Researcher: The starting design is a 70-residue minibinder against a glycosyltransferase subfamily 4-like N-terminal domain-containing protein from Cyanophyceae.

Target sequence: MSRKLLFISTPVGFLGSGDGGGVELTIYNLARTLNKQGYAVRVVAPEASQLHDIPLITIAGNAQISAQSQGREAPILMPENAVLANMWHYAQQVQNEYDLIVNFAYDWLPFYLTPFFATPVAHLVSMASVSLAMDHIIPGLPR

Starting design: QKYRRIEFKYDKEIDEDIIIKILEQAIDLKEEFGISNLRLIINLEERTLIAIIYDDDEDSYEYLKELFEN

Co-folded model of the target and the binder:
Amino acid sequence: MSRKLLFISTPVGFLGSGDGGGVELTIYNLARTLNKQGYAVRVVAPEASQLHDIPLITIAGNAQISAQSQGREAPILMPENAVLANMWHYAQQVQNEYDLIVNFAYDWLPFYLTPFFATPVAHLVSMASVSLAMDHIIPGLPR
Amino acid sequence: QKYRRIEFKYDKEIDEDIIIKILEQAIDLKEEFGISNLRLIINLEERTLIAIIYDDDEDSYEYLKELFEN
Repeated sequence: MSRKLLFISTPVGFLGSGDGGGVELTIYNLARTLNKQGYAVRVVAPEASQLHDIPLITIAGNAQISAQSQGREAPILMPENAVLANMWHYAQQVQNEYDLIVNFAYDWLPFYLTPFFATPVAHLVSMASVSLAMDHIIPGLPR
Repeated sequence: QKYRRIEFKYDKEIDEDIIIKILEQAIDLKEEFGISNLRLIINLEERTLIAIIYDDDEDSYEYLKELFEN
């Protein structure tokens, strides 16, 4: 059986929009490289997303505003029918099909959901922290 | 149930080759050692990898340390 990974994209914009910044290219490059090495990577992303030669699962819902544009002290605002929540709901439902789930969203929700997953979860954080809520939610690490 | 947390610091930027190696090692841990409760935080800005595993034994912990220290 091929080793299977599920990438959960940024909720900012959609893949191809540019609104997610460098993380969009990172998702593509990592998925393409791993697939060439014989892994089976599928990407979950907002409905308007496009991804060349990579299996793509699109999920409806409202996108988030870039955390960088909001500043570190801005409150974390999750829109109703949030695409981030919908993507992670999908991930929870299909997790047993995958050997690893990889989070590309820089938001508190994936961290809070992680303990409820049986499948390993890796979080890729491209910035230190974009809000005080993220600092608070990242576990107070045991010494 | 207790958990173990290990933090690894990188001397250089965590590029895509390093990220791929970390992901491959995470899959290897699940497949070869049955470690399915692994949680990783790869922080590109801080150049750190935090690995959290639950309900481990001493041998799994030591293997995890050696695997991710480089």

How does it sit?

Modeller: The binder's second strand pairs with the target's strand from Val121 to Val125. Its first helix lays Ile19, Ile20, Leu23 and Ile27 across a hydrophobic target surface that includes Leu5, Leu30, Leu34, Leu100 and Val102, with salt bridges to target Arg3 and Asp99 at one end. All structures and binding changes here are computed, not measured in a lab.

Researcher: Binder Leu23 rests against target Leu100 and Val102, while Ile50 has no steady contact. Is p.Leu23Ala with p.Ile50Arg likely to harm binding?

Modeller: Yes, it is predicted to be harmful. Ala23 only grazes target Leu5 and Leu100, and Arg50 forms a salt bridge with target Asp135. Lost hydrophobic packing may outweigh the new charge pair, though the substitutions aren't separated.

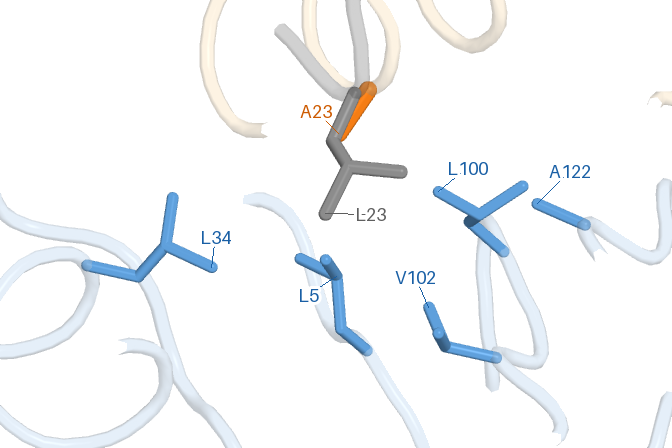
The p.Leu23Ala site near target Leu5, Leu100 and Val102, with the old side chain gray, the new one orange and target residues blue. Here and below, any dashes link polar atoms that lie close in one sampled model; the discussion ignores those that don't recur across predictions.

Researcher: Binder Ile27 touches target Arg3, Leu5, Tyr39, Asp99 and Leu100; Ser36 skims the target's Ala118 to Pro120. Would p.Ile27Trp with p.Ser36Arg mature affinity?

Modeller: No, predicted affinity erodes. Trp27 keeps only target Arg3 and Asp99, and Arg36 stays peripheral. The rigid indole probably can't settle into the space isoleucine fills.

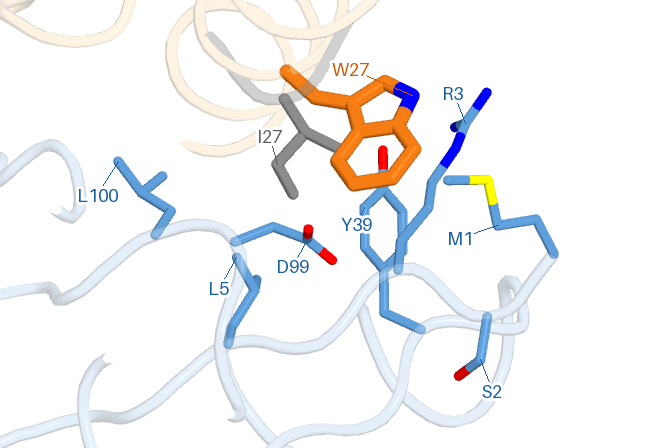
The p.Ile27Trp site with target Arg3, Leu5, Tyr39, Asp99 and Leu100.

Researcher: Binder Glu16 hydrogen-bonds to target Asn29 and touches Leu30; Glu46 just brushes target Ala128. Can p.Glu16Met with p.Glu46Phe out-bind the parent sequence?

Modeller: No, they tie in the prediction. Met16 touches the same residues without the hydrogen bond, and Phe46 leans on target Ala128. That bond appears dispensable.

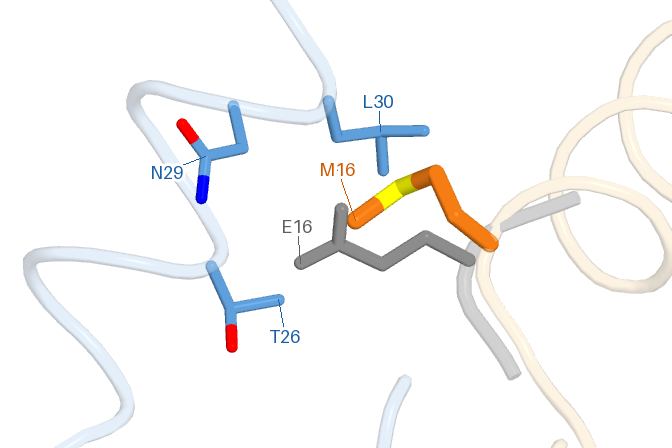
The p.Glu16Met site beside target Asn29 and Leu30.

Researcher: What verdict would you give p.Glu16His with p.Ile20Glu? Binder Glu16 meets target Asn29 and Leu30, and Ile20 lies against target Leu30, Thr33 and Leu34.

Modeller: Neutral; modelled binding is flat. His16 hydrogen-bonds to target Thr33, while Glu20 keeps Leu34 and bonds to Gln37. This edge of the patch seems to accept polar groups that find partners.

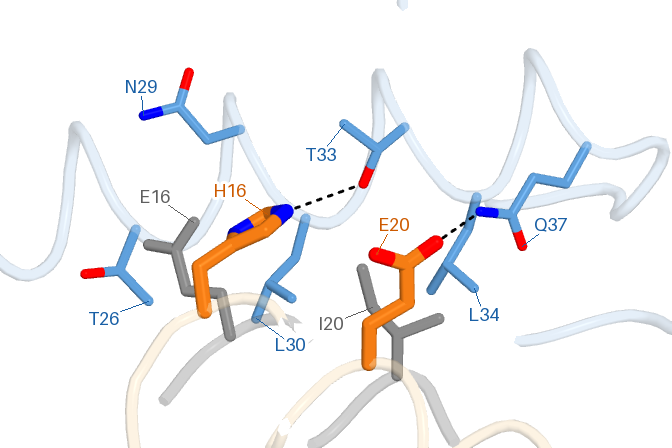
The p.Glu16His and p.Ile20Glu sites with target Asn29, Leu30, Thr33, Leu34 and Gln37.

Researcher: Binder Glu45 touches target Ser126, and Glu46 is at the fringe of target Ala128. Is p.Glu45Tyr with p.Glu46Val likely to hurt?

Modeller: No, it is likely neutral. Tyr45 spreads over target Ser126, Met127 and Ala128, and Val46 hardly reaches Met127. The broader contact brings no predicted gain.

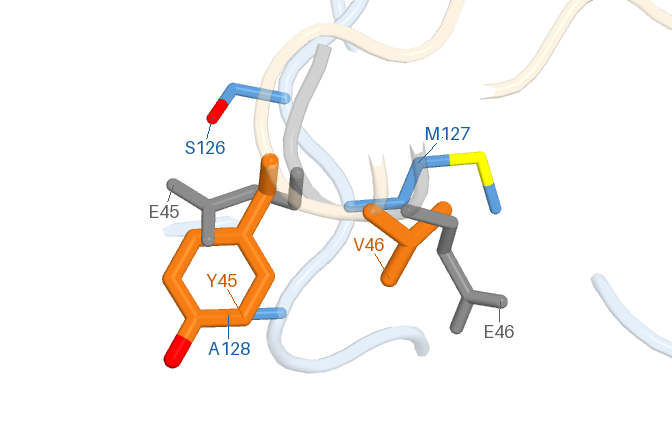
The p.Glu45Tyr and p.Glu46Val sites along target Ser126, Met127 and Ala128.

Researcher: Binder Ile41 contacts target Phe111 and His123, and Ser36 has only glancing contacts. Is p.Ser36Asn with p.Ile41Val affinity-maturing?

Modeller: No, computed affinity stays flat. Asn36 remains marginal, and Val41 meets target Met134 instead. Valine is also β-branched and hydrophobic, so it plausibly suits the strand equally well.

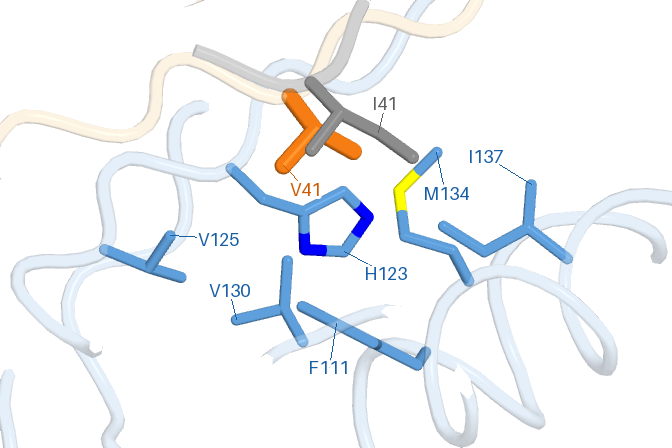
The p.Ile41Val site near target Phe111, His123 and Met134.

Researcher: Binder Tyr3 has no steady contact, and Ile27 sits among target Leu5, Tyr39 and Leu100. Can p.Tyr3Phe with p.Ile27Met beat the parent sequence?

Modeller: No, a tie is predicted. Phe3 reaches target Arg143, and Met27 keeps all of isoleucine's partners. A flexible hydrophobic chain apparently fits where tryptophan doesn't.

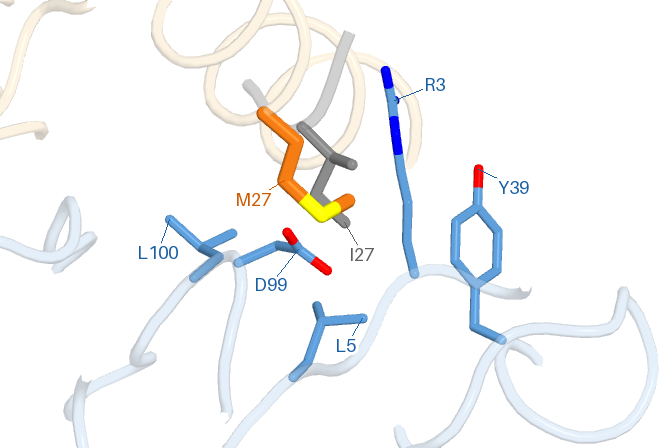
The p.Ile27Met site among target Arg3, Leu5, Tyr39, Asp99 and Leu100.

Researcher: Binder Arg39 touches target Thr114 and hydrogen-bonds to the backbone there and at Phe117. Tyr61 has no steady contact. Your verdict on p.Arg39Glu with p.Tyr61Phe?

Modeller: Favourable; predicted binding goes up, and both enter the parent sequence. Glu39 gives up those bonds, keeps target Thr114 and hydrogen-bonds to His123, while binder Asn37 bonds to the backbone of target Pro115. A carboxylate partner for histidine may reinforce the strand pairing. Phe61 makes no steady contact, but could contribute through the binder's fold.

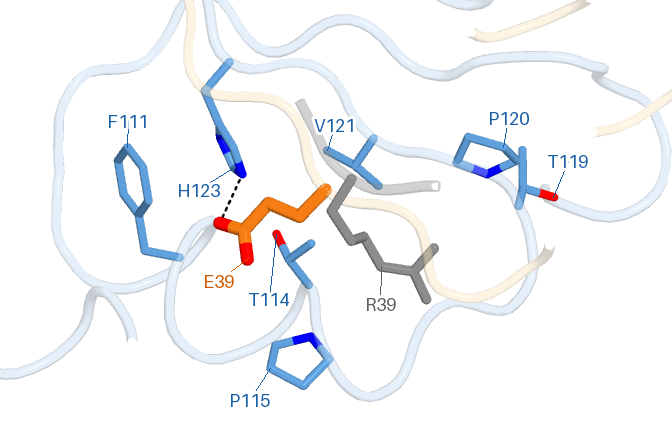
The p.Arg39Glu site with target Thr114, Pro115 and His123.

Researcher: Binder Glu24 now hydrogen-bonds to target Tyr39. Leu38 touches target Pro120 and pairs its backbone with Val121. Is p.Glu24Asp with p.Leu38Ala likely to be harmful?

Modeller: Yes, the prediction is weaker binding. Asp24 keeps its bond and adds a salt bridge to target Arg3. Ala38 retains the pairing but loses Pro120, and the binder's helix sheds contacts with target Leu5, Thr33 and Asp99. Leucine's bulk may help seat both strand and helix.

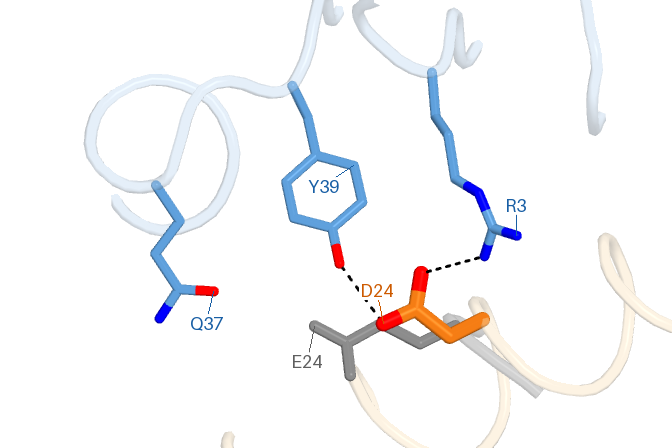
The p.Glu24Asp site with target Arg3, Gln37 and Tyr39.

Researcher: Binder Asp28 forms a salt bridge with target Arg3. Leu44 touches target Leu124 and Ser126 and pairs with Val125. Would p.Asp28Leu with p.Leu44Ala mature affinity?

Modeller: No, expected affinity is level. The salt bridge goes, and Ala44 keeps only its backbone bond. Neither original side chain seems essential.

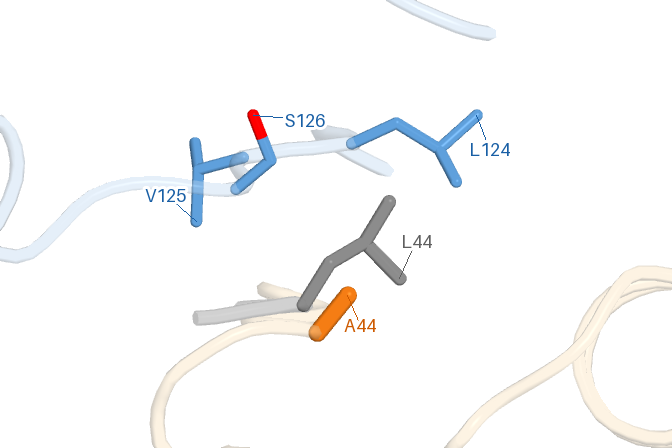
The p.Leu44Ala site beside target Leu124, Val125 and Ser126.

Researcher: Binder Phe33 has no steady contact, while Asn37 bonds to the backbone of target Pro115, Phe117 and Ala118. Can p.Phe33Tyr with p.Asn37Gly out-bind the parent sequence?

Modeller: No, they are modelled as even. Tyr33 stays off the interface, and Gly37 retains just the backbone bond to target Ala118. Asparagine's side-chain bonds probably add little.

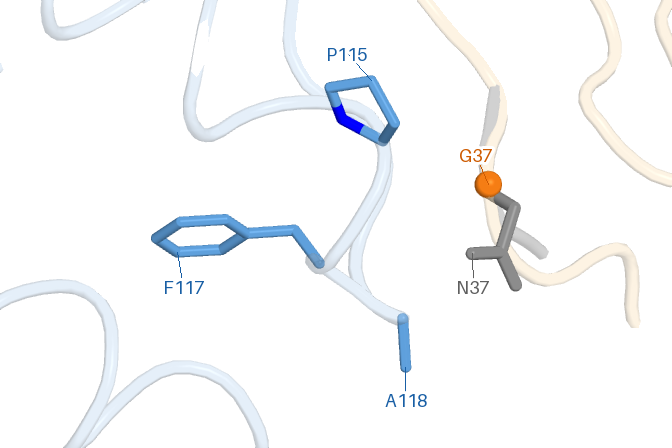
The p.Asn37Gly site near target Pro115, Phe117 and Ala118.

Researcher: How would you judge p.Leu23Val with p.Leu44Met? Binder Leu23 contacts target Leu100 and Val102, and Leu44 contacts target Leu124 and Ser126.

Modeller: Neutral; predicted binding holds steady. Met44 keeps only the backbone pairing. Val23 nestles against target Leu5 and Leu100, suggesting that valine is large enough to cover the patch, whereas alanine may not be.

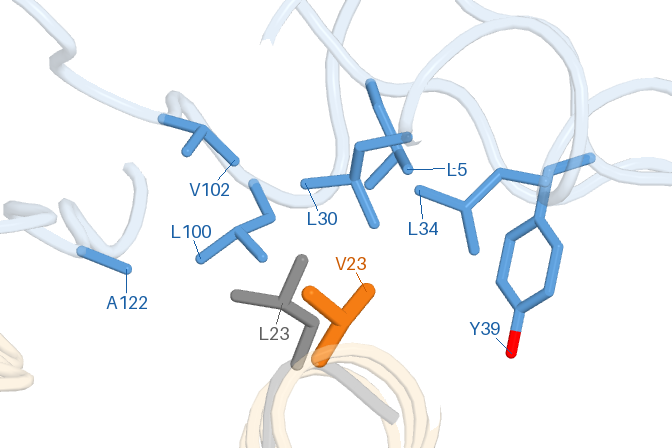
The p.Leu23Val site among target Leu5, Leu100 and Val102.

Researcher: Binder Ile6 has no steady contact, and Glu45 now touches target Met127. Is p.Ile6Ala with p.Glu45Val likely to damage binding?

Modeller: No, it is predicted to help, and both join the parent sequence. Val45 covers target Ser126, Met127 and Ala128, although binder Asn37 loses its hydrogen bonds. A compact, uncharged group may suit this loop. Tyrosine reached the same residues without a gain, however, so contacts alone don't explain it, and Ala6 could matter indirectly.

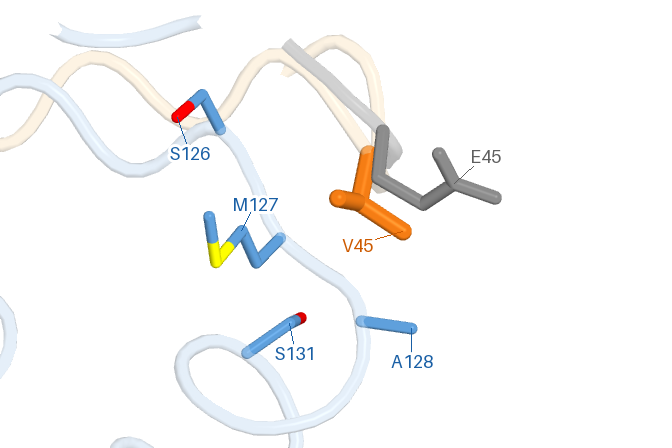
The p.Glu45Val site with target Ser126, Met127 and Ala128.

Researcher: Binder Ile20 meets target Leu30, Thr33 and Leu34, and Glu24 bonds to target Tyr39. Would p.Ile20Leu with p.Glu24Asp count as affinity-maturing?

Modeller: No, modelled affinity is unchanged. Leu20 keeps the same partners, and Asp24 holds target Tyr39 while bridging to Arg3. That exposed charge pair may be worth little in water.

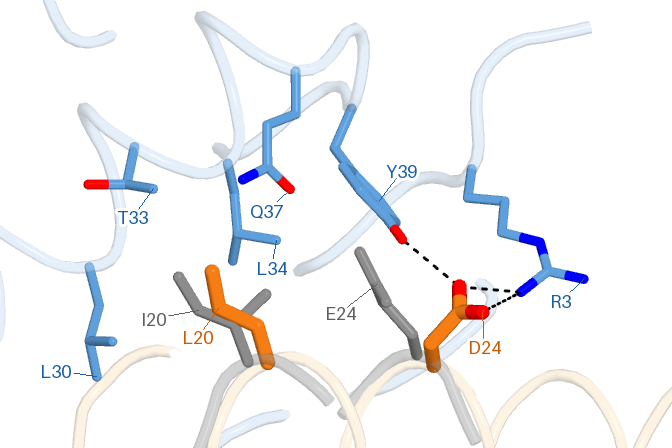
The p.Ile20Leu and p.Glu24Asp sites with target Arg3, Leu30, Thr33, Leu34 and Tyr39.

Researcher: Can p.Glu24Asp with p.Asp55Ser outdo the parent sequence? Binder Glu24 has its bond to target Tyr39, and Asp55 has no steady contact.

Modeller: No, the prediction is a draw. Asp24 again engages target Arg3 and Tyr39, and Ser55 stays clear. Aspartate's tolerance here points toward p.Leu38Ala as the cause of the earlier drop, without proving it.

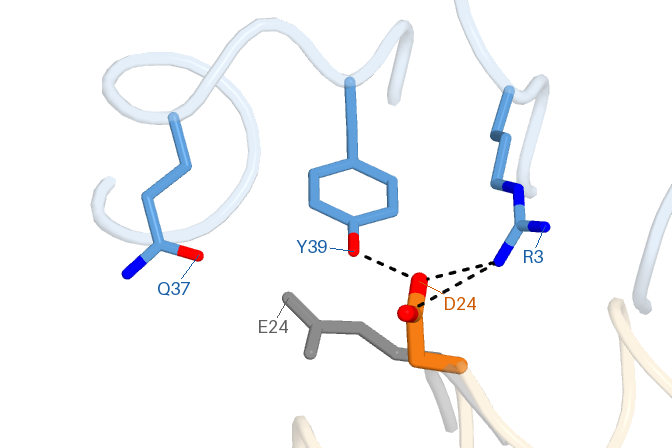
The p.Glu24Asp site between target Arg3 and Tyr39.

Researcher: Binder Tyr3 now lies along target Gly140 to Pro142, bonding to the Gly140 backbone. Ile20 still meets target Leu30, Thr33 and Leu34. Your verdict on p.Tyr3Phe with p.Ile20Val?

Modeller: Neutral; computed binding is flat. Phe3 lacks the bonding hydroxyl and shifts to target Pro142 and Arg143, while Val20 keeps only Leu34. Both positions seem forgiving.

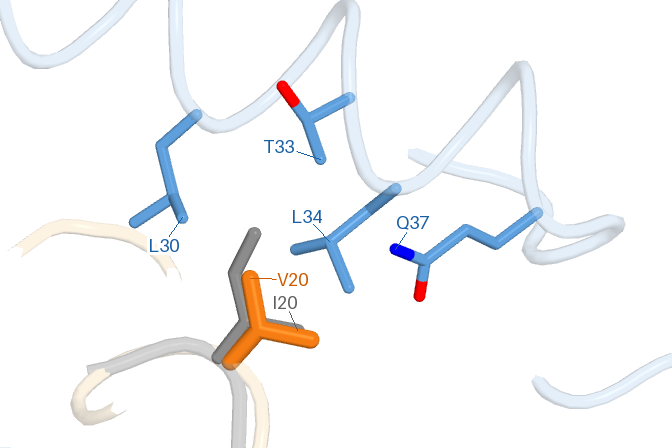
The p.Ile20Val site near target Leu30, Thr33 and Leu34.

Researcher: Binder Asn37 now just skirts target Phe117 and Ala118, and Val45 spans target Ser126 to Ala128. Is p.Asn37Ile with p.Val45Phe likely to be harmful?

Modeller: Yes, binding is predicted to weaken. Ile37 grazes target Pro120, Phe45 keeps only Ala128, and the binder shifts, losing helix contacts with target Tyr39, Asp99 and Leu100. Either substitution could be responsible; tyrosine was tolerated at 45, so ring size alone is an unlikely explanation.

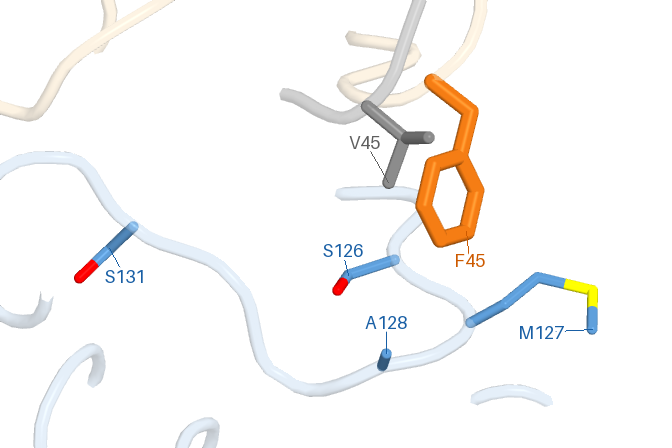
The p.Val45Phe site with target Ser126, Met127 and Ala128.

Researcher: Binder Leu23 sits against target Leu5, Leu100 and Val102, and Glu24 bonds to target Tyr39. Would p.Leu23Arg with p.Glu24Arg mature affinity?

Modeller: No, predicted affinity falls sharply. The variant has no reliable placement, so its contacts are unknown. Arg23 would presumably bury a charge among hydrophobic residues, and Arg24 could repel target Arg3.

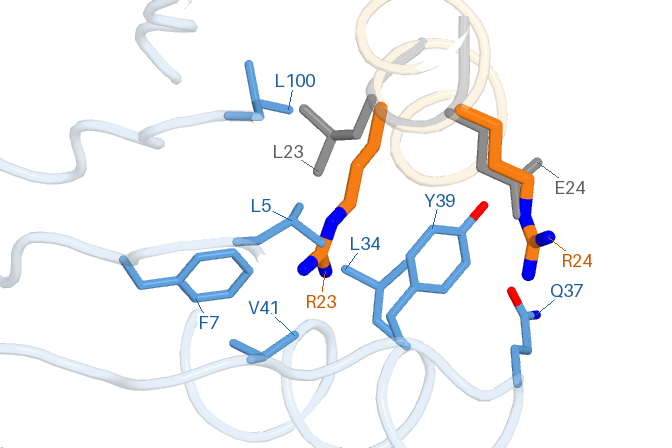
The p.Leu23Arg and p.Glu24Arg variant laid onto the parent sequence's pose, near target Leu5, Tyr39 and Leu100.

Researcher: Which design comes out best?

Modeller: The one carrying p.Ile6Ala, p.Arg39Glu, p.Glu45Val and p.Tyr61Phe. It is predicted to bind far better than the start, with a confidently modelled interface.

Final design: QKYRRAEFKYDKEIDEDIIIKILEQAIDLKEEFGISNLELIINLVERTLIAIIYDDDEDSFEYLKELFEN

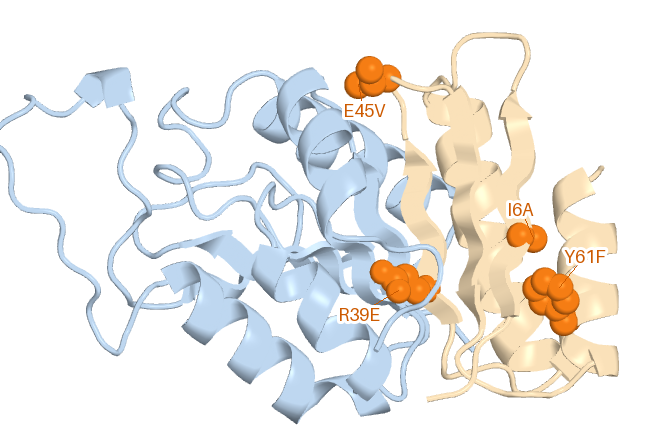
The whole final complex, with the target pale blue, the binder pale orange and side chains that differ from the start as orange spheres.

Researcher: What does this target want from a binder?

Modeller: The predictions favor a hydrophobic helix face beside a paired strand. On the helix, binder positions 23 and 27 want medium aliphatic side chains against target Leu5 and Leu100: leucine or valine at 23, isoleucine or methionine at 27. Position 24 suits an acid near target Arg3 and Tyr39, while 16, 20 and 28 are more permissive.

Binder residues 38, 40, 42 and 44 supply backbone bonds to target Val121, His123 and Val125. Along that stretch, the predictions favor leucine at 38, glutamate at 39 facing target His123, and valine at 45 against the target's Ser126 to Ala128 loop.

They argue against alanine at 23 or 38, tryptophan at 27, Ile37 together with Phe45, and above all arginines at 23 and 24. Because the substitutions come in pairs, each single-position preference remains an inference.